Scientist: The binder covers a largely helical surface, rich in acidic side chains, on an HTH marR-type domain-containing protein from Actinomycetes. It is a 74-residue minibinder, with two helices joined by a loop.

Target: MKPDEVDALVPRWQEAGLSSSLIATLELGKRISRLHLLFEQAIKAELAELGLTYAEFDVLAALARAPAGRMRPSELAKSLFLTSGGISNVLQRLGSAGYVDREADEGDARSRWVQLTAEGRCMADAALESTAVAYQDVSAGTPEESIRQAADALREVLSHMGRRRYR

Starting binder: LEEIIKDIEEFIEELEDGKKRIEEKREEMIKAGVLKPGGSNKVDDKYVAAVKKRLARRGERLIEKIEEYIEELQ

Computed backbone of the complex, before any changes:
């Protein structure tokens, strides 16, 4: 197994006197950051061919998963960790593209339901397929066993962390 | 050489799969009323372009492997 660039950092951390426990956490964090960038870059490249930003894809995917086939803008913002202004901008772009509609709501006109149009459903399906290809491309050439072991190890680590937040 | 031949065979399968995916997606869009038979639609156009670009990228990488093999023969 070839050393990675994080392996080059470990001797420096040891020389600086960092504990083995802290070094293990740093190795984990640096490798997670590297993997995140690789997946994000591949996903964005596929979405760009569809004319979508990552945020636009997140909204389309969330609507595609919604049990009632619709969500309020506030639910989308909360689900995707976006501000109210951020979700409004994304929905405007998706509406202009013809992928989402605002459903009339007799209650509060400013809190209208958002749903996929038929064309939006087709784009969401295409984007989900394209992002699956991106995951496959990043993992290509890596043994399936290695991918499985990494996923299992990360699941184990996450099971101990719960839903912590840093303040 | 043997690995290159296997890579070529896999690429041929990817080309056939790409054609099949485009056809299946169009059928789904026709059933959904988004695409008329023989017509055009921007989602279909973008999906086809995405599949073609992916296949072109993979073909380009295969050519690079072949060129490296040829250089090693010299």
């Amino acid at each position: 197994m070839k050393p990675d660039e994080v392996d080059a950092l470990v001797p420096r951390w040891q020389e600086a006197g960092l504990s083995s426990s802290l070094i293990a956490t740093l190795e984990l964090g640096k490798r997670i950051s590297r993997l995140h960038l690789l997946f994000e870059q591949a996903i964005k490249a596929e979405l760009a061919e569809l004319g979508l930003t990552y945020a636009e894809f997140d909204v389309l995917a969330a609507l595609a998963r919604a049990p009632a086939g619709r969500m309020r803008p506030s639910e989308l913002a909360k689900s995707l960790f976006l501000t109210s202004g951020g979700i409004s901008n994304v929905l405007q772009r998706l509406g202009s593209a013809g992928y989402v509609d605002r459903e009339a709501d007799e209650g509060d006109a400013r809190s209208r339901w958002v749903q996929l149009t038929a064309e939006g459903r087709c784009m969401a399906d295409a984007a989900l397929e394209s992002t699956a290809v991106a995951y496959q491309d990043v993992s290509a050439g890596t043994p399936e066993e290695s991918i499985r072991q990494a996923a299992d190890a990360l699941r184990e680590v996450l099971s101990h962390m719960g839903r912590r937040r840093y303040r | 050489l043997e690995e290159i031949i296997k890579d070529i065979e896999e690429f041929i399968e990817e080309l056939e799969d790409g054609k099949k995916r485009i056809e299946e997606k169009r059928e789904e869009m026709i059933k959904a009323g988004v695409l008329k038979p023989g017509g055009s639609n921007k989602v279909d156009d973008k999906y086809v372009a995405a599949v073609k670009k992916r296949l072109a990228r993979r073909g380009e990488r295969l050519i690079e492997k072949i060129e490296e093999y040829i250089e090693e023969l010299q």

How should I read the comparisons?

Colleague: All structures and outcomes here are computed predictions, plausible but untested by experiment. Each mutant carries substitutions in the binder and is compared with the working design, the best so far.

Scientist: What do L15I, K25W and K46L do to the starting binder?

Colleague: Predicted affinity decreases sharply. Originally, L15 has no stable target contact, K25 in the first helix forms a salt bridge with target E129, and K46 in the second rests against target L50. The mutant cannot be placed reliably, so its contacts are unknown.

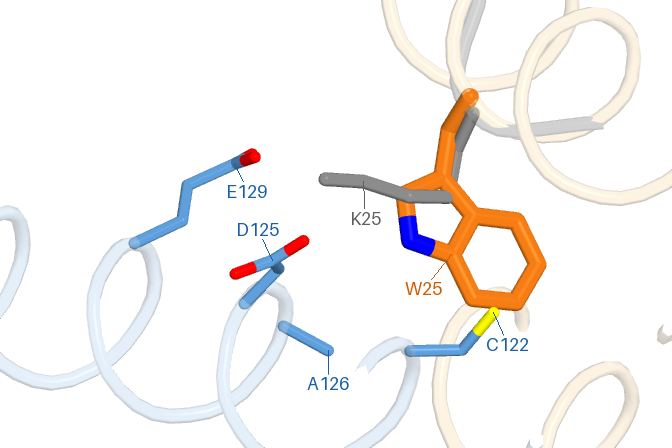
K25W is overlaid on the earlier pose near target D125 and E129, with the old side chain gray, the new one orange and target residues blue. In every panel, a dashed line is a polar contact in that particular model; the description keeps to bonds found in a majority of the models.

Scientist: How about K42R, Y47H and R57K, in the second helix?

Colleague: This mutant underperforms badly in silico. K42 hydrogen-bonds to the backbone of target A97, Y47 to target E129, and R57 pairs with target E46 and D137. The replacements yield no dependable pose. They resemble the originals, so exact shape may matter, but their effects are not separated.

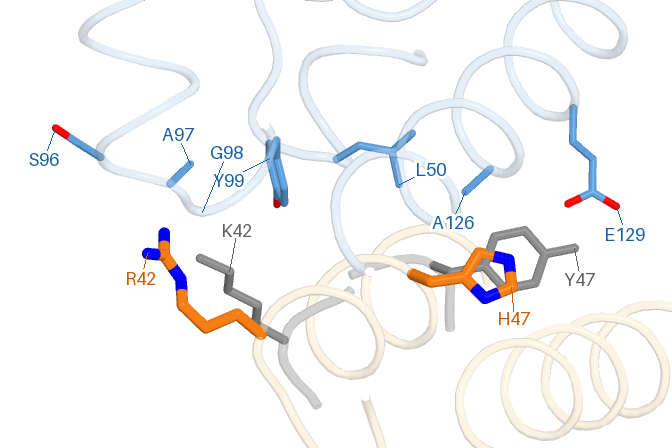
Y47H and K42R are shown with target A97, Y99, A126 and E129.

Scientist: And K25W alone?

Colleague: It is predicted to diminish binding. Tryptophan cannot replace the lysine's salt bridge to target E129, and the binder's placement becomes too uncertain to show any compensation in this background.

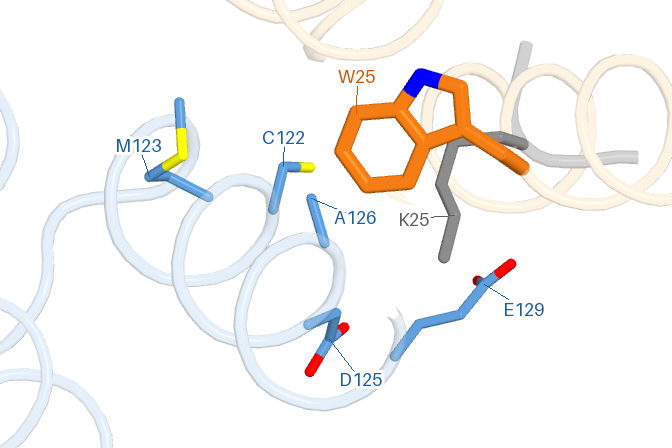
K25W is shown with target C122, D125 and E129.

Scientist: What about K25W with K46L?

Colleague: The calculation strongly disfavors the pair. Again no reliable pose emerges. The drop exceeds that of K25W alone, suggesting that changing the lysine beside target L50 adds a cost here.

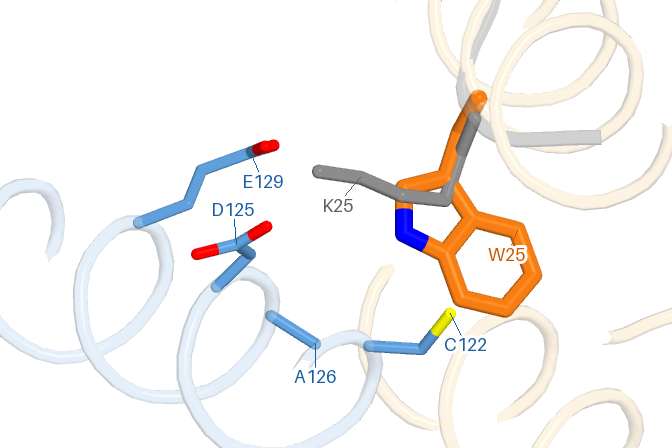
K25W is overlaid on the earlier pose beside target C122, D125 and E129.

Scientist: What happens with K42F and D44Q?

Colleague: Predicted affinity increases, and this becomes the working design. Early in the second helix, F42 gives up the lysine's bond to target A97 and only grazes target L50, Y99 and M123. Q44 brushes target C122, where D44 had no lasting contact. Binder K46 gains a hydrogen bond to the backbone of target E49, while loop residue N41 loses one to target E119. Removing a negative charge near an acidic surface may help, but neither substitution is isolated.

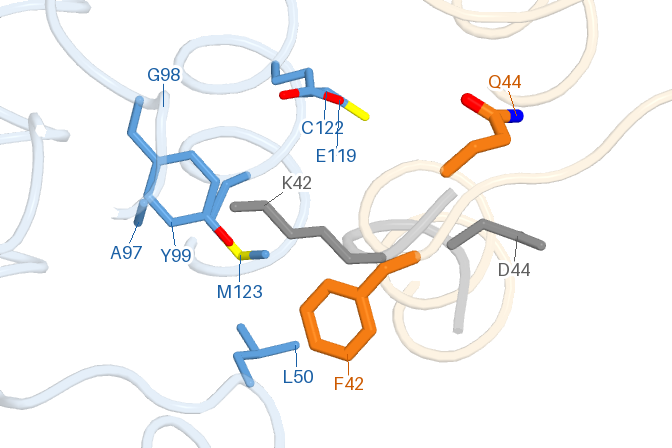
K42F and D44Q are shown with target L50, Y99, C122 and M123.

Scientist: How do K46E, V51I and R54G fare?

Colleague: They are inferior by the score. Binder E46 still touches target L50 but loses the backbone hydrogen bond, and I51 meets target E129 as valine did. G54 surrenders the arginine's salt bridge to E129 and just reaches target V133. Shedding positive charge probably suits this acidic surface poorly.

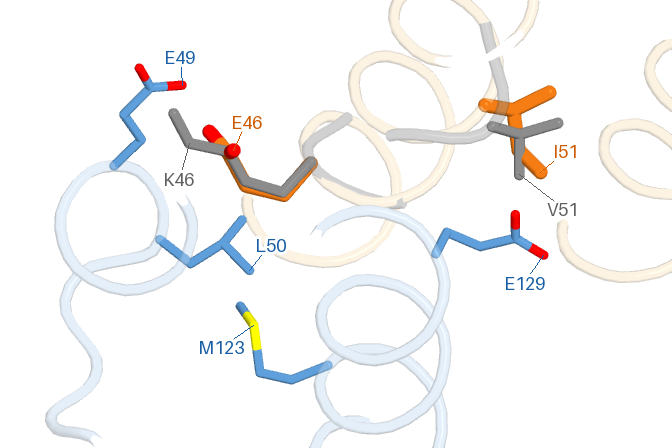
K46E and V51I are shown with target E49, L50 and E129.

Scientist: And V51S with R57L?

Colleague: That pair underperforms in silico. S51 keeps the contact with target E129, while L57 trades a salt bridge with target D137 for packing against target V133 and Q136. Binder R21 also loses its bridge to E129. The new packing apparently fails to repay the lost charge pairs.

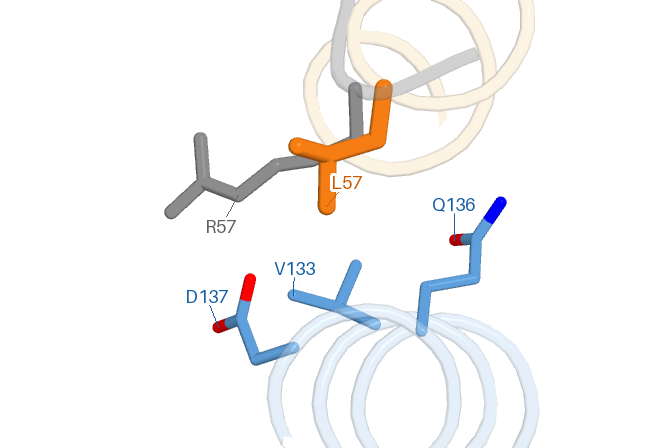
R57L is shown with target V133, Q136 and D137.

Scientist: What do K25W, Q44F and K46L do together?

Colleague: They are predicted to boost binding, and all three are carried forward. K25, which by now pairs with target D125, becomes a broad ring lying against target R121, C122 and D125 and hydrogen-bonding to D125. F44 skims C122 as glutamine did, and L46 keeps target L50 but drops the backbone bond. Binder E28 gains a salt bridge to R121, and N41 regains its bond to target E119.

K25W with K46L was strongly disfavored in the starting binder, so their effect seems to depend on binder positions 42 and 44, which differ here.

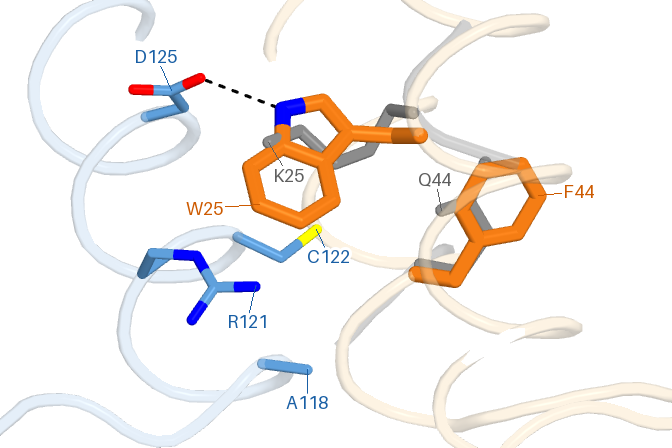
K25W and Q44F are shown with target R121, C122 and D125.

Scientist: What about F42K, back to lysine?

Colleague: It outperforms the working design in silico and replaces it. Neither side chain holds a target contact now, and binder D7 comes near the like-charged target E144, so the contacts don't explain the gain. Lysine may simply suit an exposed site near an acidic target.

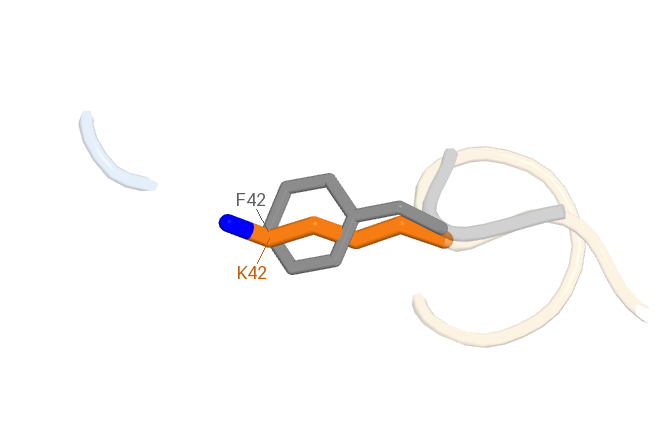
F42K is shown with no target residue close enough to draw.

Scientist: How about V43I, A50E and R61E?

Colleague: Predicted affinity decreases steeply. I43 keeps the valine's partners, target Y99, E119, C122 and M123, while E61 loses the arginine's faint contact with target D137 and A140. The small A50, which sat against target A126, becomes a glutamate close to target E46 and E49. Repulsion there is a plausible cause, despite a new hydrogen bond to target S130.

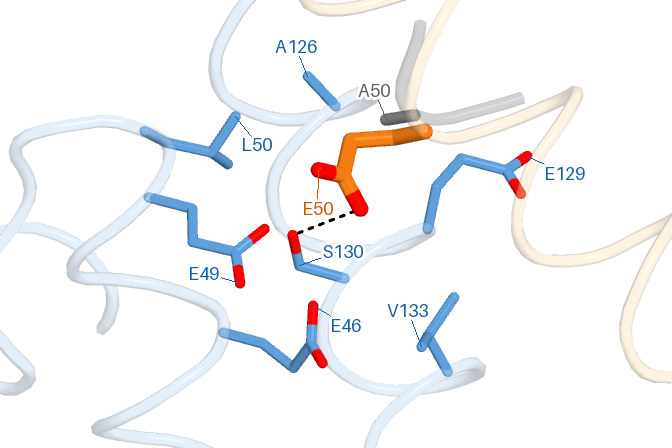
A50E is shown with target E46, E49, A126 and S130.

Scientist: And A50D, V51I and R54D?

Colleague: That mutant is far inferior by the score. In the working design, A50 touches target A126, V51 touches target E129, and R54 bridges to E129 while lying along target A132 and V133. No trustworthy pose remains, possibly because the two new aspartates repel this acidic stretch.

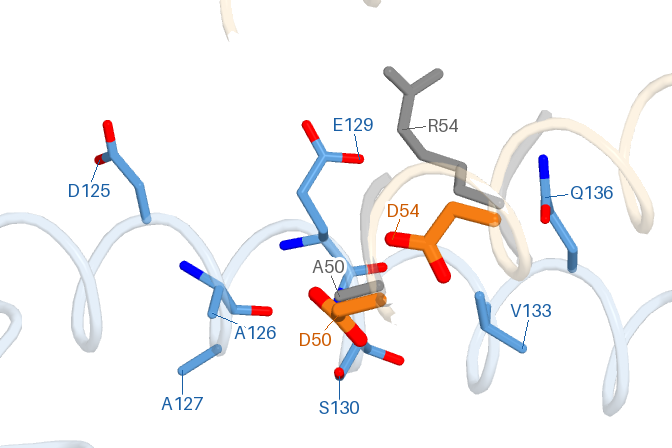
R54D and A50D are overlaid on the earlier pose near target A126, E129 and V133.

Scientist: What comes of W25I with V43N?

Colleague: The calculation disfavors it. Of the tryptophan's partners, I25 retains only target C122. N43 hydrogen-bonds to target Y99 and E119 but loses the valine's contact with C122, which binder F44 now presses against. The smaller surface at 25 or the cost of burying an amide at 43 could be responsible.

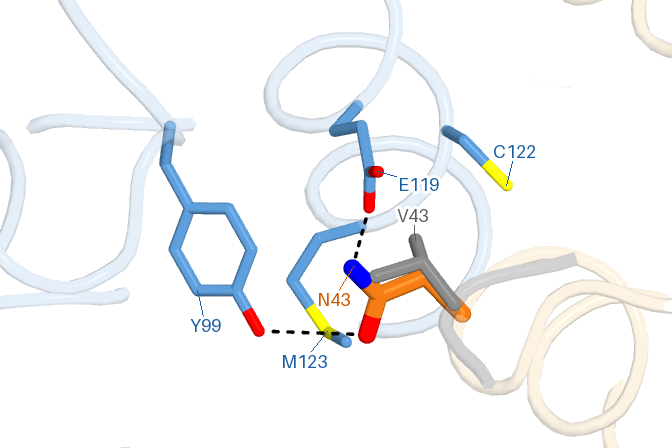
V43N is shown with target Y99, E119, C122 and M123.

Scientist: And L15I alone?

Colleague: Predicted affinity is essentially unchanged, so L15 stays. Neither isomer engages the target from this first-helix position. Binder D7 is no longer close to target E144, with no evident benefit.

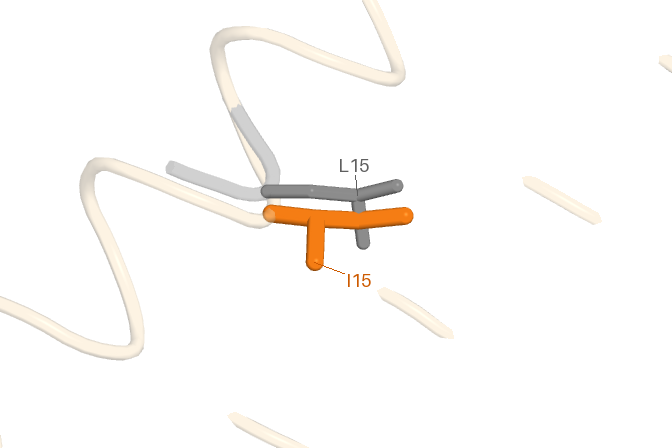
L15I is shown with no target residue within drawing range.

Scientist: What does Y47V do?

Colleague: It is predicted to diminish binding greatly. Y47 lies against target C122, D125 and A126, and valine swaps D125 for target M123. Binder W25 also loses target R121 while gaining A126, and binder V43 loses C122. The large ring therefore seems to support its neighbors' packing as well as its own.

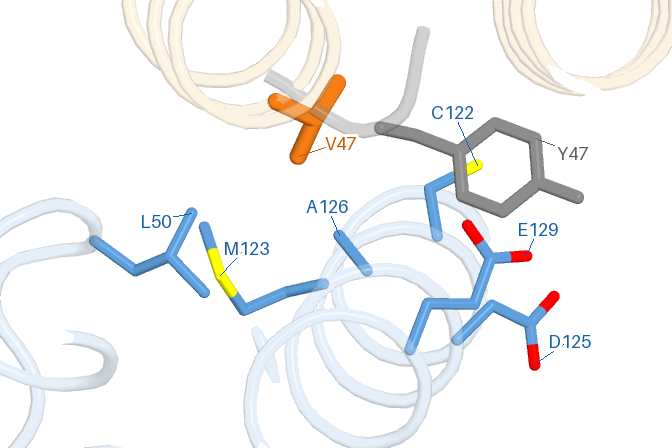
Y47V is shown with target C122, M123, D125 and A126.

Scientist: How about Y47R with R58L?

Colleague: This pair underperforms heavily in silico. Its placement is uncertain, so new contacts cannot be read. R58 only grazed target Q136, making the lost tyrosine the likelier cause, although the pair doesn't prove it.

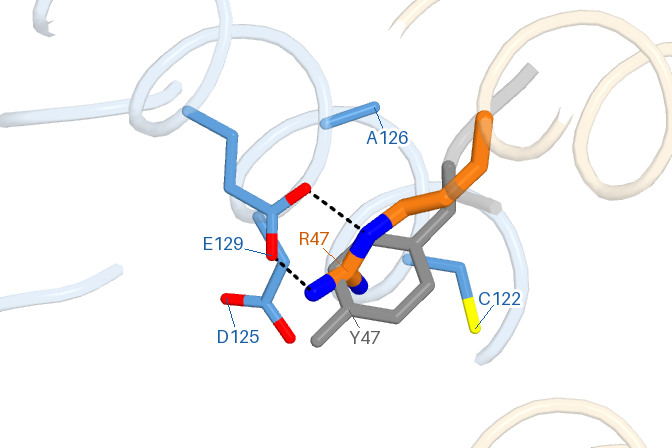
Y47R is shown with target C122, D125, A126 and E129.

Scientist: And W25Y?

Colleague: Predicted affinity decreases. Tyrosine keeps the packing against target R121, C122 and D125 and the hydrogen bond to D125, even adding one to the backbone of R121. Those contacts don't account for the decline, though tryptophan's larger ring may cover the patch better.

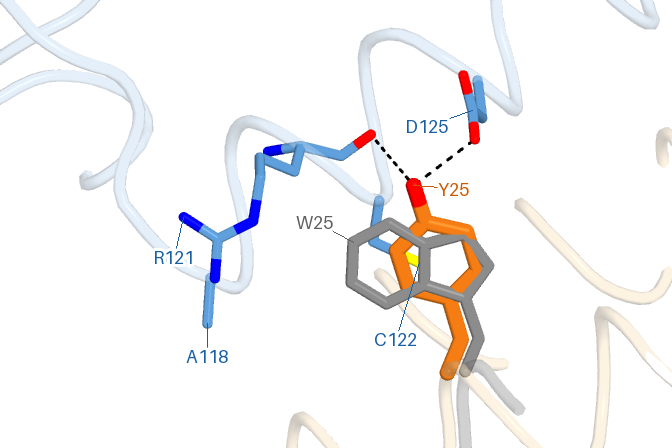
W25Y is shown with target R121, C122 and D125.

Scientist: Which design is best overall?

Colleague: The working design reached with F42K, which is far superior to the start by the score and has a confidently predicted interface. Its net substitutions are K25W, D44F and K46L.

Final binder: LEEIIKDIEEFIEELEDGKKRIEEWREEMIKAGVLKPGGSNKVFDLYVAAVKKRLARRGERLIEKIEEYIEELQ

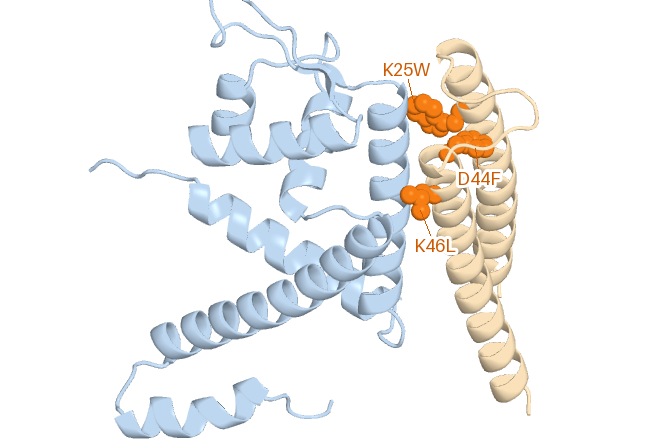
The final complex is shown with the target pale blue, the binder pale orange and the side chains of K25W, D44F and K46L as orange spheres.

Scientist: So what does this target want from a binder?

Colleague: The predictions favor aromatic and nonpolar packing along the target helix around C122. On the binder, that means tryptophan at 25, tyrosine at 47, nonpolar valine at 43 and a small alanine at 50. W25 and L46, the latter against target L50, are favored in the company of F44, but not on their own in the starting binder. In that setting, lysine is preferred to phenylalanine at 42.

Around this center, the predictions favor complementary charges: binder K53 with target E46 and E49, R54 with target E129, R57 with target D137, K65 with target E144, and E28 with target R121. They disfavor smaller side chains at 25 and losing the ring at 47. Judging from combined substitutions, acids at 50 or 54 and removal of the arginines at 54 or 57 are also best avoided.